# A nanobody against a DUF2294 family protein

The target, a DUF2294 family protein from Thermoleophilia, or possibly one domain of it: MQGADVPLEGPDLTEAISAAMIALYARVYDHDRTSAITYINEDVVVCILKDILTSEETRLVAEGLHGAVIDKRVAFQTETEDEFTAAIERLTQRRVVAFMSANQTSPGIASELFFLEPRDPAEPAVSALVDV

The starting nanobody: QVQLVESGGGLAKPGGSLRLSCVATGTIFDILVMGWYRQAPGKDRELVAEILSSGSTKYADSVKGRFTISRDDAKNAVYLQMSDLKSEDTAVYYCNIVGISVSGSSYTAFNYWGQGTRVTVSS

Modelled complex:
């Protein structure tokens, strides 16, 4: 059964996105402690990943080499952009028009931010109270 | 649980062809990435090819133009068509699938590896 058979909504959708991001991180990093929380507000999806650093990376940060760790994480996110956006598009059934990432090493947190093609092109409403 | 069944390995002559297959079974909600890796004796495991749910593909430089990856989502299967085989292609080939399983309303990540299938190209 494919995820596209029945569109997910609400907590099921955000949980599935979090699972997808964890799975894609686990392809590259041999580190099973990473957790994720996903928020969706209209056209924006934000996935926050915590405990992202491996034991090796944690040691490098403690030695003052956090710049090198961030550089490798940025490269990972750049190389993985297609996988991230494909997963989001598949799960949301919406097109991703922009993708942004950020990383922090103290604490080890990343964000994956996706802008979706607008679903509701509603124009600014003129309030009935204003018109009266 | 997810289980992988790999097949299609074996002995080939230089210039020959083999087709590897990997079929996933279990509590699969969605498969995000499918791929093939290989490991020769004394070397690190390396990516050979991967294919996304979108159909987008990536190949190692050493196999471009000779190997073709494909997936069949209805069967949860990934294939590697290997052509123009060379002795340097001799390795154990591993299937890898990355995705989401579901049990009730609980969605969890998986990253699963096959047991490996040996490909030997003898000159």
């Amino acid at each position: 059964m494919q995820g596209a058979d029945v569109p997910l909504e609400g907590p099921d959708l955000t949980e599935a996105i979090s699972a997808a991001m964890i799975a894609l991180y686990a392809r590259v990093y041999d580190h099973d402690r990473t957790s994720a929380i996903t928020y969706i507000n209209e056209d924006v999806v934000v996935c926050i990943l915590k405990d992202i650093l491996t034991s090796e990376e944690t040691r490098l940060v403690a030695e003052g080499l956090h710049g090198a760790v961030i550089d490798k994480r940025v490269a990972f996110q750049t190389e993985t952009e297609d996988e991230f956006t494909a997963a989001i598009e598949r799960l949301t059934q919406r097109r991703v028009v922009a993708f942004m990432s950020a990383n922090q090493t103290s604490p080890g947190i990343a964000s994956e931010l996706f802008f979706l093609e607008p679903r509701d092109p509603a124009e600014p409403a003129v309030s009935a109270l204003v018109d009266v | 649980q997810v289980q992988l069944v790999e097949s299609g390995g074996g002995l080939a002559k230089p210039g020959g062809s083999l087709r590897l297959s990997c079929v996933a079974t279990g509590t699969i909600f969605d498969i995000l990435v499918m791929g093939w890796y290989r490991q020769a004796p004394g070397k690190d495991r390396e990516l050979v090819a991967e294919i996304l749910s979108s159909g987008s593909t990536k190949y190692a430089d050493s196999v471009k133009g000779r190997f073709t990856i494909s997936r069949d989502d209805a069967k949860n299967a990934v294939y590697l068509q290997m052509s123009d085989l060379k002795s340097e292609d001799t390795a154990v080939y591993y299937c890898n699938i990355v995705g989401i399983s579901v049990s009730g309303s609980s969605y969890t990540a998986f990253n699963y590896w096959g047991q490996g299938t040996r490909v030997t190209v003898s000159s």

The site was mostly helical. The target's Ala16, Ala19, Ala20, Ile22, Ala23, Leu24, Ala87 and Leu91 formed a nonpolar surface, bordered by charged Asp12, Glu15, Arg27, Asp82, Glu83 and Arg90, with loop residues Gly3 and Leu8 alongside.

All structures and outcomes here came from prediction, not experiment. Numbering runs sequentially along each chain, without an antibody scheme. Every replacement was in the binder, and the starting design served as the first lead.

## Round 1: phenylalanine 29 to threonine, serine 106 to asparagine

Phe29, in CDR1, lay against target Gly3 and Leu8, with a backbone hydrogen bond to Gly3. Ser106, in CDR3, grazed target Glu15. In predicted binding, these replacements made the binder inferior to the current lead. Asn106 still grazed Glu15, but Thr29 held nothing steadily, suggesting that the lost ring mattered.

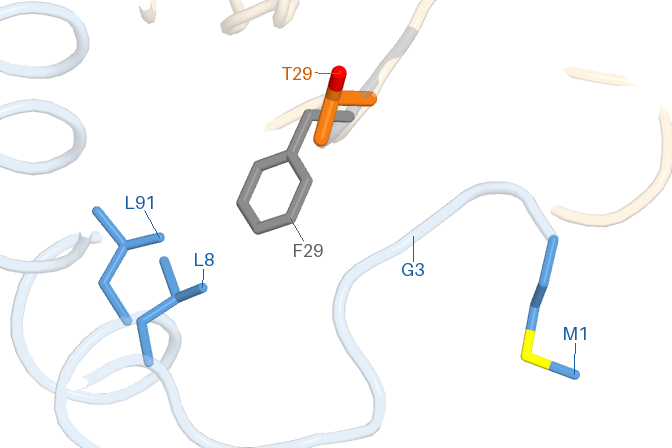
Phenylalanine 29 to threonine near target Gly3 and Leu8, with the old side chain gray, the new one orange and target residues blue. The close-ups each come from a single predicted structure, whose polar contacts are dashed; some don't hold up in repeat predictions, and the text doesn't count them.

## Round 2: leucine 32 to phenylalanine, glycine 99 to glutamine

Leu32, in CDR1, rested on target Ala20, Leu24 and Ala87, while Gly99, in CDR3, brushed Ala23. This variant was predicted to bind less tightly than the current lead. It docked differently, with Phe32 on target Val74 and Thr78 and Gln99 lacking a steady partner. Added bulk may have disturbed the fit, though neither replacement was isolated.

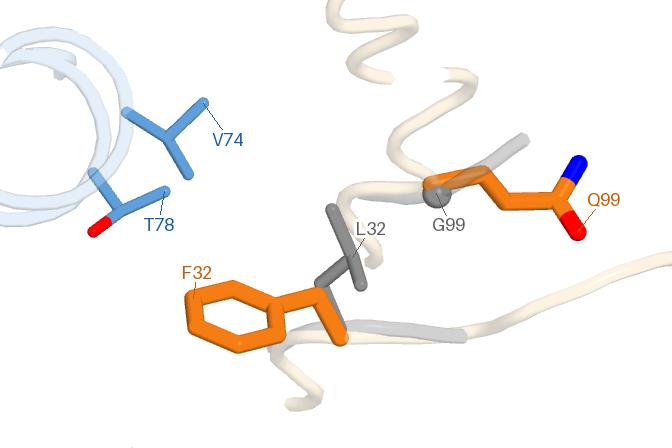
Leucine 32 to phenylalanine and glycine 99 to glutamine, with the old binder overlaid on the new pose by target Val74 and Thr78.

## Round 3: lysine 58 to tyrosine, isoleucine 100 to histidine

Lys58, in CDR2, hydrogen-bonded to the target's Glu79 backbone, and Ile100 covered target Ala19, Ala20 and Leu91. Taken together, the replacements appeared to disfavor binding strongly in the model. No reliable arrangement emerged. A polar histidine plausibly suited that nonpolar patch poorly, although losing the lysine could also have contributed.

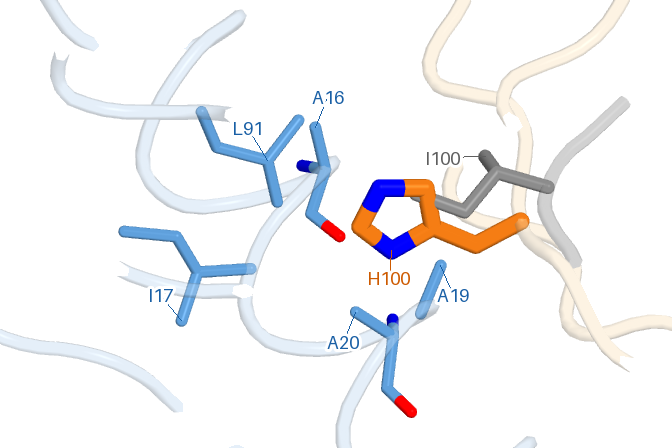
Isoleucine 100 to histidine, overlaid on the earlier pose near target Ala19, Ala20 and Leu91.

## Round 4: leucine 52 to proline, alanine 109 to valine

Leu52, in CDR2, leaned on target Asp82 and Glu83, and Ala109, in CDR3, on Ala19, Ile22 and Ala23. As a result of the replacements, predicted affinity was lost. The binder shifted, leaving Pro52 on Glu83, Val109 on Ala19 and Ala20, and Phe29 off the target loop. Proline may have distorted CDR2, or branched valine may have crowded the helix.

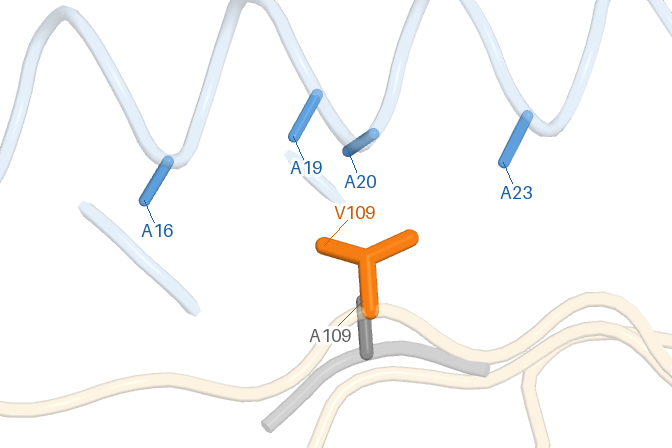
Alanine 109 to valine, with the old binder overlaid on the new pose by target Ala19 and Ala20.

## Round 5: tyrosine 107 to phenylalanine, alanine 109 to serine

Tyr107 spanned target Leu8, Asp12, Glu15 and Ala16, next to Ala109's patch. Our calculations indicated that the pair was neutral toward complex formation, so the lead stayed. Phe107 kept those partners and added a backbone hydrogen bond to Glu15, while Ser109 retained target Ile22 and Ala23. The tyrosine hydroxyl seemed dispensable.

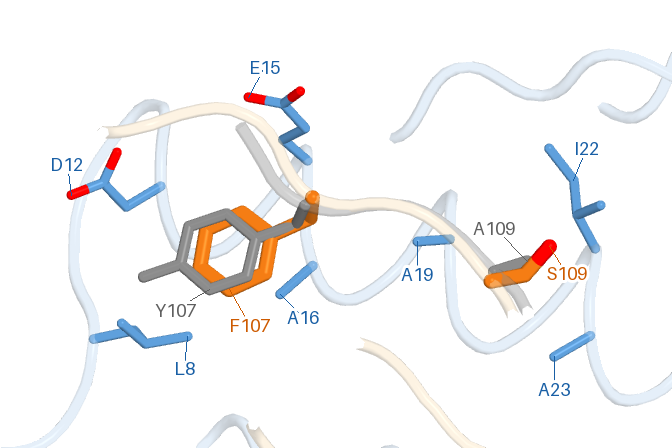
Tyrosine 107 to phenylalanine and alanine 109 to serine, along target Leu8, Glu15, Ile22 and Ala23.

## Round 6: leucine 52 to phenylalanine, serine 106 to glutamine

Leu52 touched target Asp82 and Glu83, and Ser106 skimmed Glu15. Set against the current lead, the variant was indistinguishable in predicted binding and was not kept. Phe52 met target Arg27 and Glu83, and Gln106 remained peripheral. This edge apparently had room for a ring.

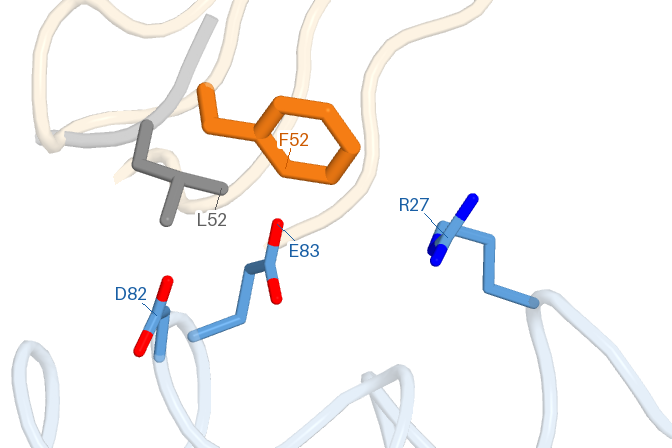
Leucine 52 to phenylalanine among target Arg27, Asp82 and Glu83.

## Round 7: alanine 109 to serine, asparagine 111 to lysine

Ala109 sat on target Ala19, Ile22 and Ala23, and Asn111 hydrogen-bonded to the target's Ala26 backbone. In modelled binding, the pair left the binder inferior to the current lead. In a different pose, Ser109 bonded to target Gln77 and Ser101, and Lys111 to target Glu81 and Phe99. Since Ser109 had been tolerated earlier, lysine was the likelier cause, perhaps repelled by target Arg27.

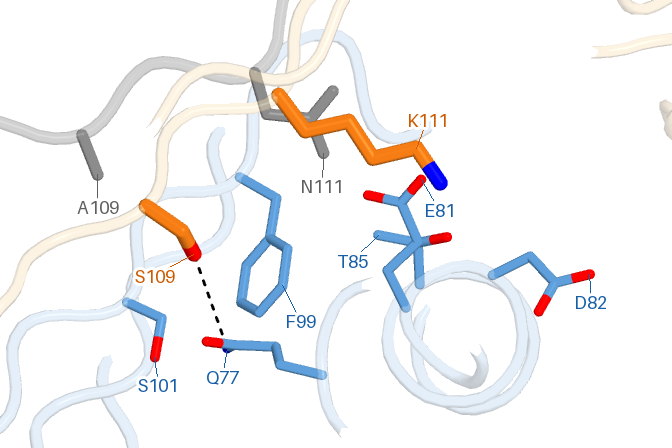
Alanine 109 to serine and asparagine 111 to lysine, with the old binder overlaid on the new pose by target Gln77, Glu81 and Phe99.

## Round 8: leucine 52 to arginine, serine 53 to glycine

Leu52 adjoined target Asp82 and Glu83, while Ser53 lightly touched Ala86 and Arg90. The variant was computed to bind less tightly than the current lead. Arg52 formed a salt bridge with Glu83 and Gly53 lost contact, but the binder shifted, pulling Phe29 from the target loop and Leu32 from target Ala20. The new charge pairing evidently did not repay that packing.

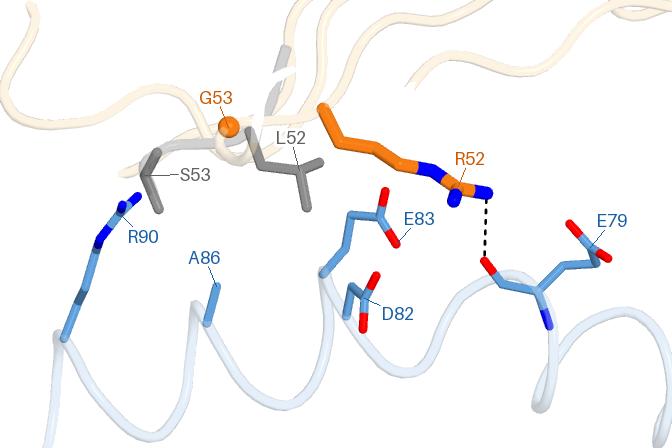
Leucine 52 to arginine and serine 53 to glycine near target Glu79, Glu83 and Arg90.

## Round 9: tyrosine 107 to phenylalanine, asparagine 111 to lysine

Tyr107 covered target Leu8, Asp12, Glu15 and Ala16, and Asn111 held the Ala26 backbone. Together, the replacements appeared to disfavor predicted binding severely. The complex could not be placed with confidence. Phe107 had been tolerated in round 5, so suspicion again fell on Lys111.

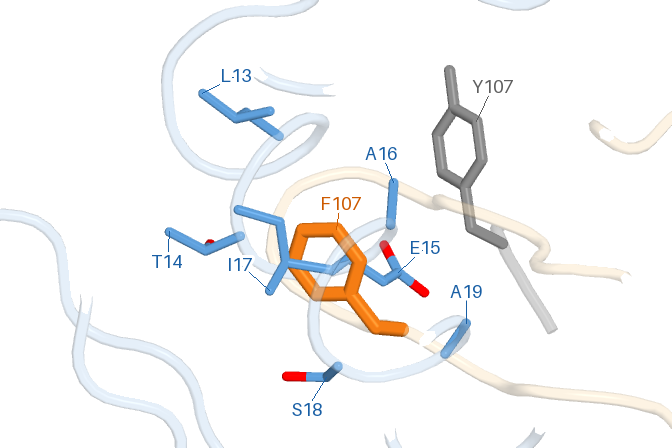
Tyrosine 107 to phenylalanine, overlaid on the earlier pose near target Glu15 and Ala16.

## Round 10: valine 33 to asparagine, asparagine 111 to phenylalanine

Val33, in CDR1, nestled against target Arg27 and Glu83, and Asn111 bonded to Ala26. With these replacements, computed affinity fell. The binder relocated, with Asn33 grazing target Thr78 and Phe111 against target Gln77, Glu81 and Phe99. The resemblance to round 7 suggested that bulk at 111, even uncharged, disfavored the original pose.

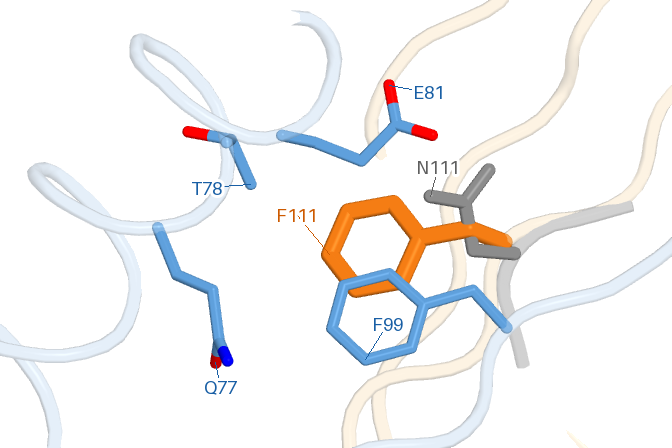
Asparagine 111 to phenylalanine, with the old binder overlaid on the new pose by target Gln77, Glu81 and Phe99.

## Round 11: leucine 52 to proline, glycine 99 to arginine

Leu52 bordered target Asp82 and Glu83, and Gly99 just reached Ala23. Our calculations indicated that the pair strongly disfavored complex formation. No dependable pose was found. Both proline 52 and a long side chain at 99 had accompanied earlier setbacks, so either could have been responsible.

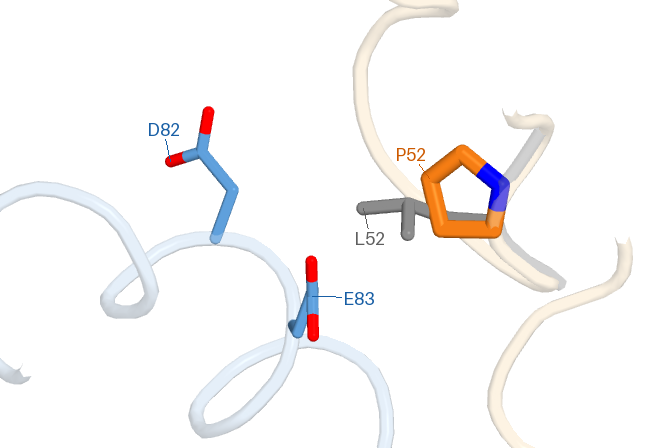
Leucine 52 to proline, overlaid on the earlier pose by target Asp82 and Glu83.

## Round 12: aspartate 30 to glutamate, valine 102 to arginine

Asp30, in CDR1, formed a salt bridge with target Arg90, whereas Val102, in CDR3, had no steady partner. Against the current lead, the variant's predicted binding was superior, and it became the lead. Glu30 preserved the bridge and Arg102 added one to target Asp12. That pairing probably outweighed some lost packing on target Gly3, Leu8 and Leu91, though Glu30 may have helped.

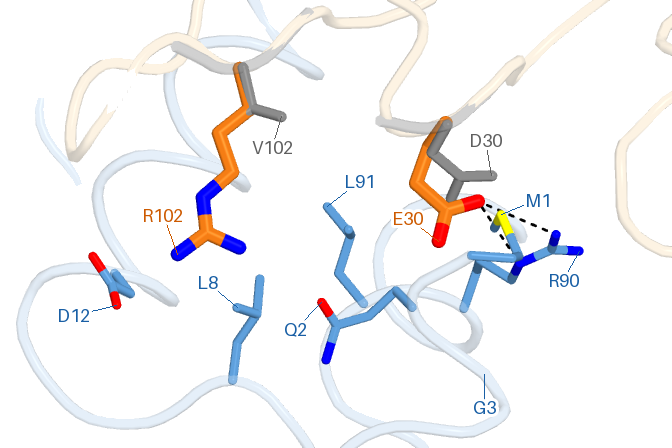
Aspartate 30 to glutamate and valine 102 to arginine, with target Arg90 and Asp12.

## Round 13: tyrosine 107 to phenylalanine, alanine 109 to proline

Tyr107 now touched target Asp12, Glu15 and Ala16, and Ala109 touched Ile22 and Ala23. In predicted binding, the replacements made the binder superior to the current lead, and both were carried forward. Phe107 regained target Leu8, Pro109 added Ala19, and the binder's Ser105 hydrogen-bonded to Asp12. Proline may have stiffened CDR3 while offering a compact nonpolar surface.

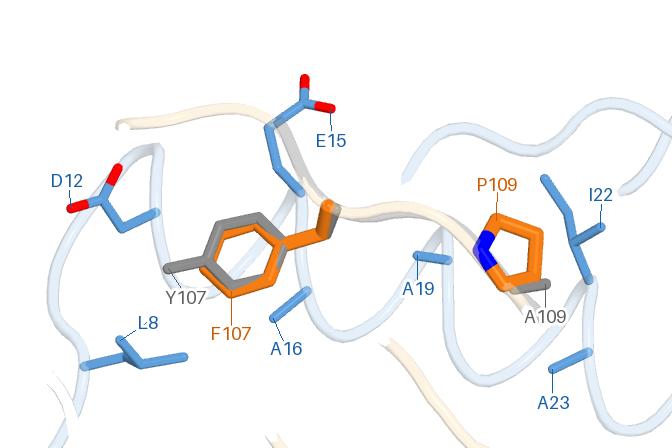
Tyrosine 107 to phenylalanine and alanine 109 to proline, along target Leu8, Asp12, Ala19 and Ile22.

## Round 14: leucine 32 to phenylalanine, asparagine 111 to glycine

Leu32 lay on target Ala20, Leu24 and Ala87, while Asn111 by now only brushed Arg27. This variant was predicted to bind more tightly than the current lead and succeeded it. Phe32 exchanged Leu24 for target Leu91, and Gly111 made no lasting contact. The ring plausibly suited the flat alanine surface, hinting that round 2's setback arose from Gln99 or the different background.

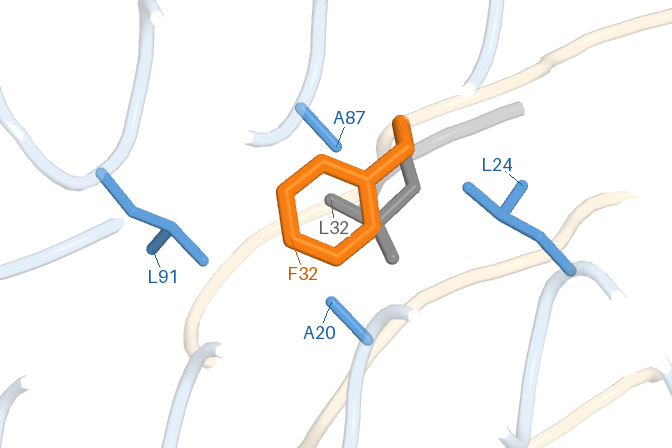
Leucine 32 to phenylalanine among target Ala20, Leu24, Ala87 and Leu91.

## Round 15: isoleucine 100 to glycine, phenylalanine 107 to tryptophan

Ile100 covered target Ala16, Ala19 and Ala20, and Phe107 spanned Leu8, Asp12, Glu15 and Ala16. In combination, the replacements appeared to disfavor modelled binding heavily. No convincing complex formed. Glycine presumably left the alanines uncovered, and tryptophan may have been too large.

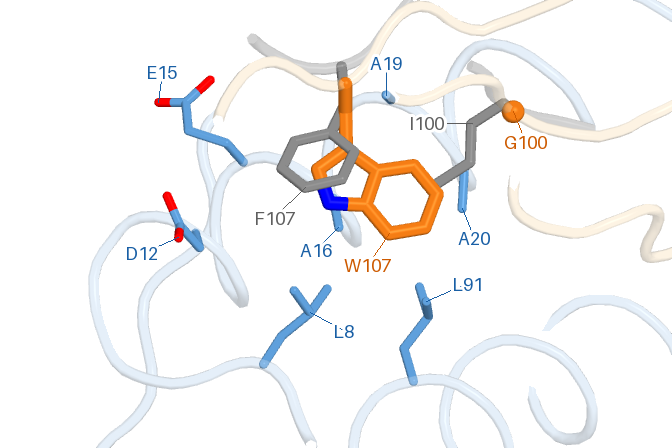
Isoleucine 100 to glycine and phenylalanine 107 to tryptophan, overlaid on the earlier pose near target Leu8, Ala16 and Ala20.

## Round 16: phenylalanine 32 to proline, isoleucine 100 to leucine

Phe32 rested on target Ala20, Ala87 and Leu91, and Ile100 on Ala16, Ala19 and Ala20. As a result of the pair, much predicted affinity was lost. The binder's placement became uncertain. Proline likely removed packing and bent CDR1, although leucine's different branching could not be excluded.

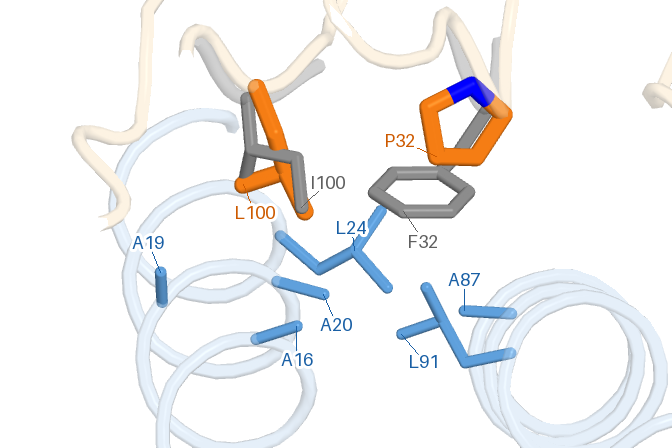
Phenylalanine 32 to proline and isoleucine 100 to leucine near target Ala16, Ala20 and Ala87.

## Round 17: phenylalanine 29 to alanine, phenylalanine 107 to asparagine

Both rings touched target Leu8, with Phe29 also on Gly3 and Phe107 on Asp12, Glu15 and Ala16. Our calculations indicated that replacing them greatly disfavored complex formation. Neither new residue held the target, and the shifted binder lost the Arg102 and Ser105 bonds to Asp12. The rings probably kept those polar partners aligned.

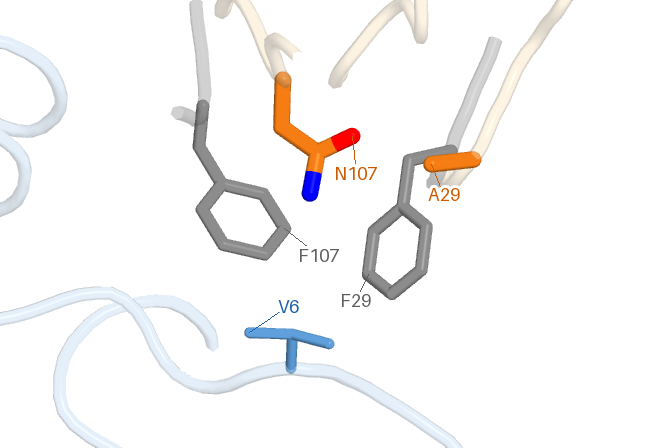
Phenylalanine 29 to alanine and phenylalanine 107 to asparagine, with the old binder overlaid on the new pose by target Val6.

## Round 18: valine 33 to tryptophan, proline 109 to isoleucine

Val33 fitted against target Arg27 and Glu83, and Pro109 against Ala19, Ile22 and Ala23. Compared with the current lead, the variant's predicted binding was far inferior. No trustworthy pose remained. Both side chains had grown, so crowding was a plausible explanation.

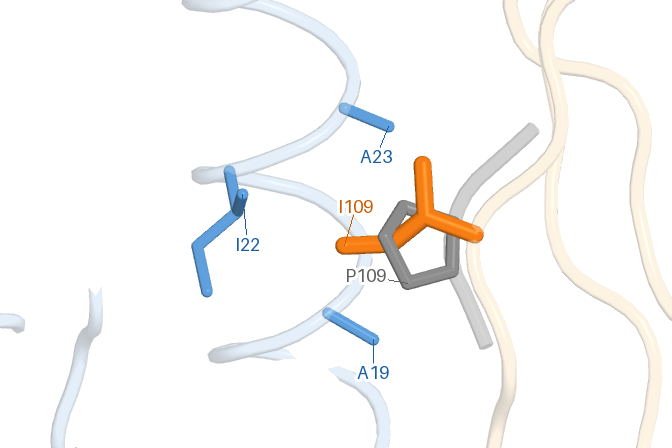
Proline 109 to isoleucine by target Ala19, Ile22 and Ala23.

## The final design

The best design came from round 14: QVQLVESGGGLAKPGGSLRLSCVATGTIFEIFVMGWYRQAPGKDRELVAEILSSGSTKYADSVKGRFTISRDDAKNAVYLQMSDLKSEDTAVYYCNIVGISRSGSSFTPFGYWGQGTRVTVSS

It carried Glu30, Phe32, Arg102, Phe107, Pro109 and Gly111. Its interface was confidently modelled, and its predicted binding far exceeded that of the start.

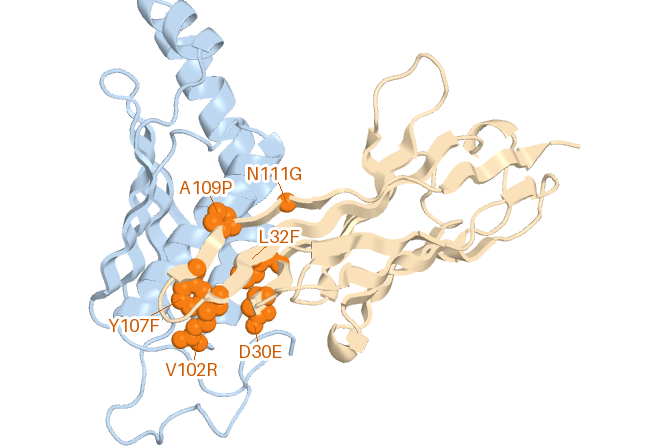
The whole final complex, with the target pale blue, the binder pale orange and the changed side chains as orange spheres.

## What this target wants from a binder

The predictions favored nonpolar cover for the target's alanine-rich helices: phenylalanine at binder position 32, isoleucine at 100, valine at 98 and compact proline at 109. Aromatic rings at 29 and 107 held target Leu8, while Val33 and Leu52 lay against target Glu83.

At the rim they favored complementary charge, with the binder's Glu30 facing Arg90, Arg102 facing Asp12, and Glu50 facing Arg27. The binder's Tyr37 and Ser105 added hydrogen bonds to Arg27 and Asp12, respectively.

Because replacements came in pairs, the warnings remain inferences. The predictions disfavored long or bulky side chains at 99 and 111, branched ones at 109, proline at 32 or 52, replacing Val33 or Ile100, and removing the rings at 29 and 107. A new salt bridge accompanied a predicted gain only when the binder kept its pose on the nonpolar surface.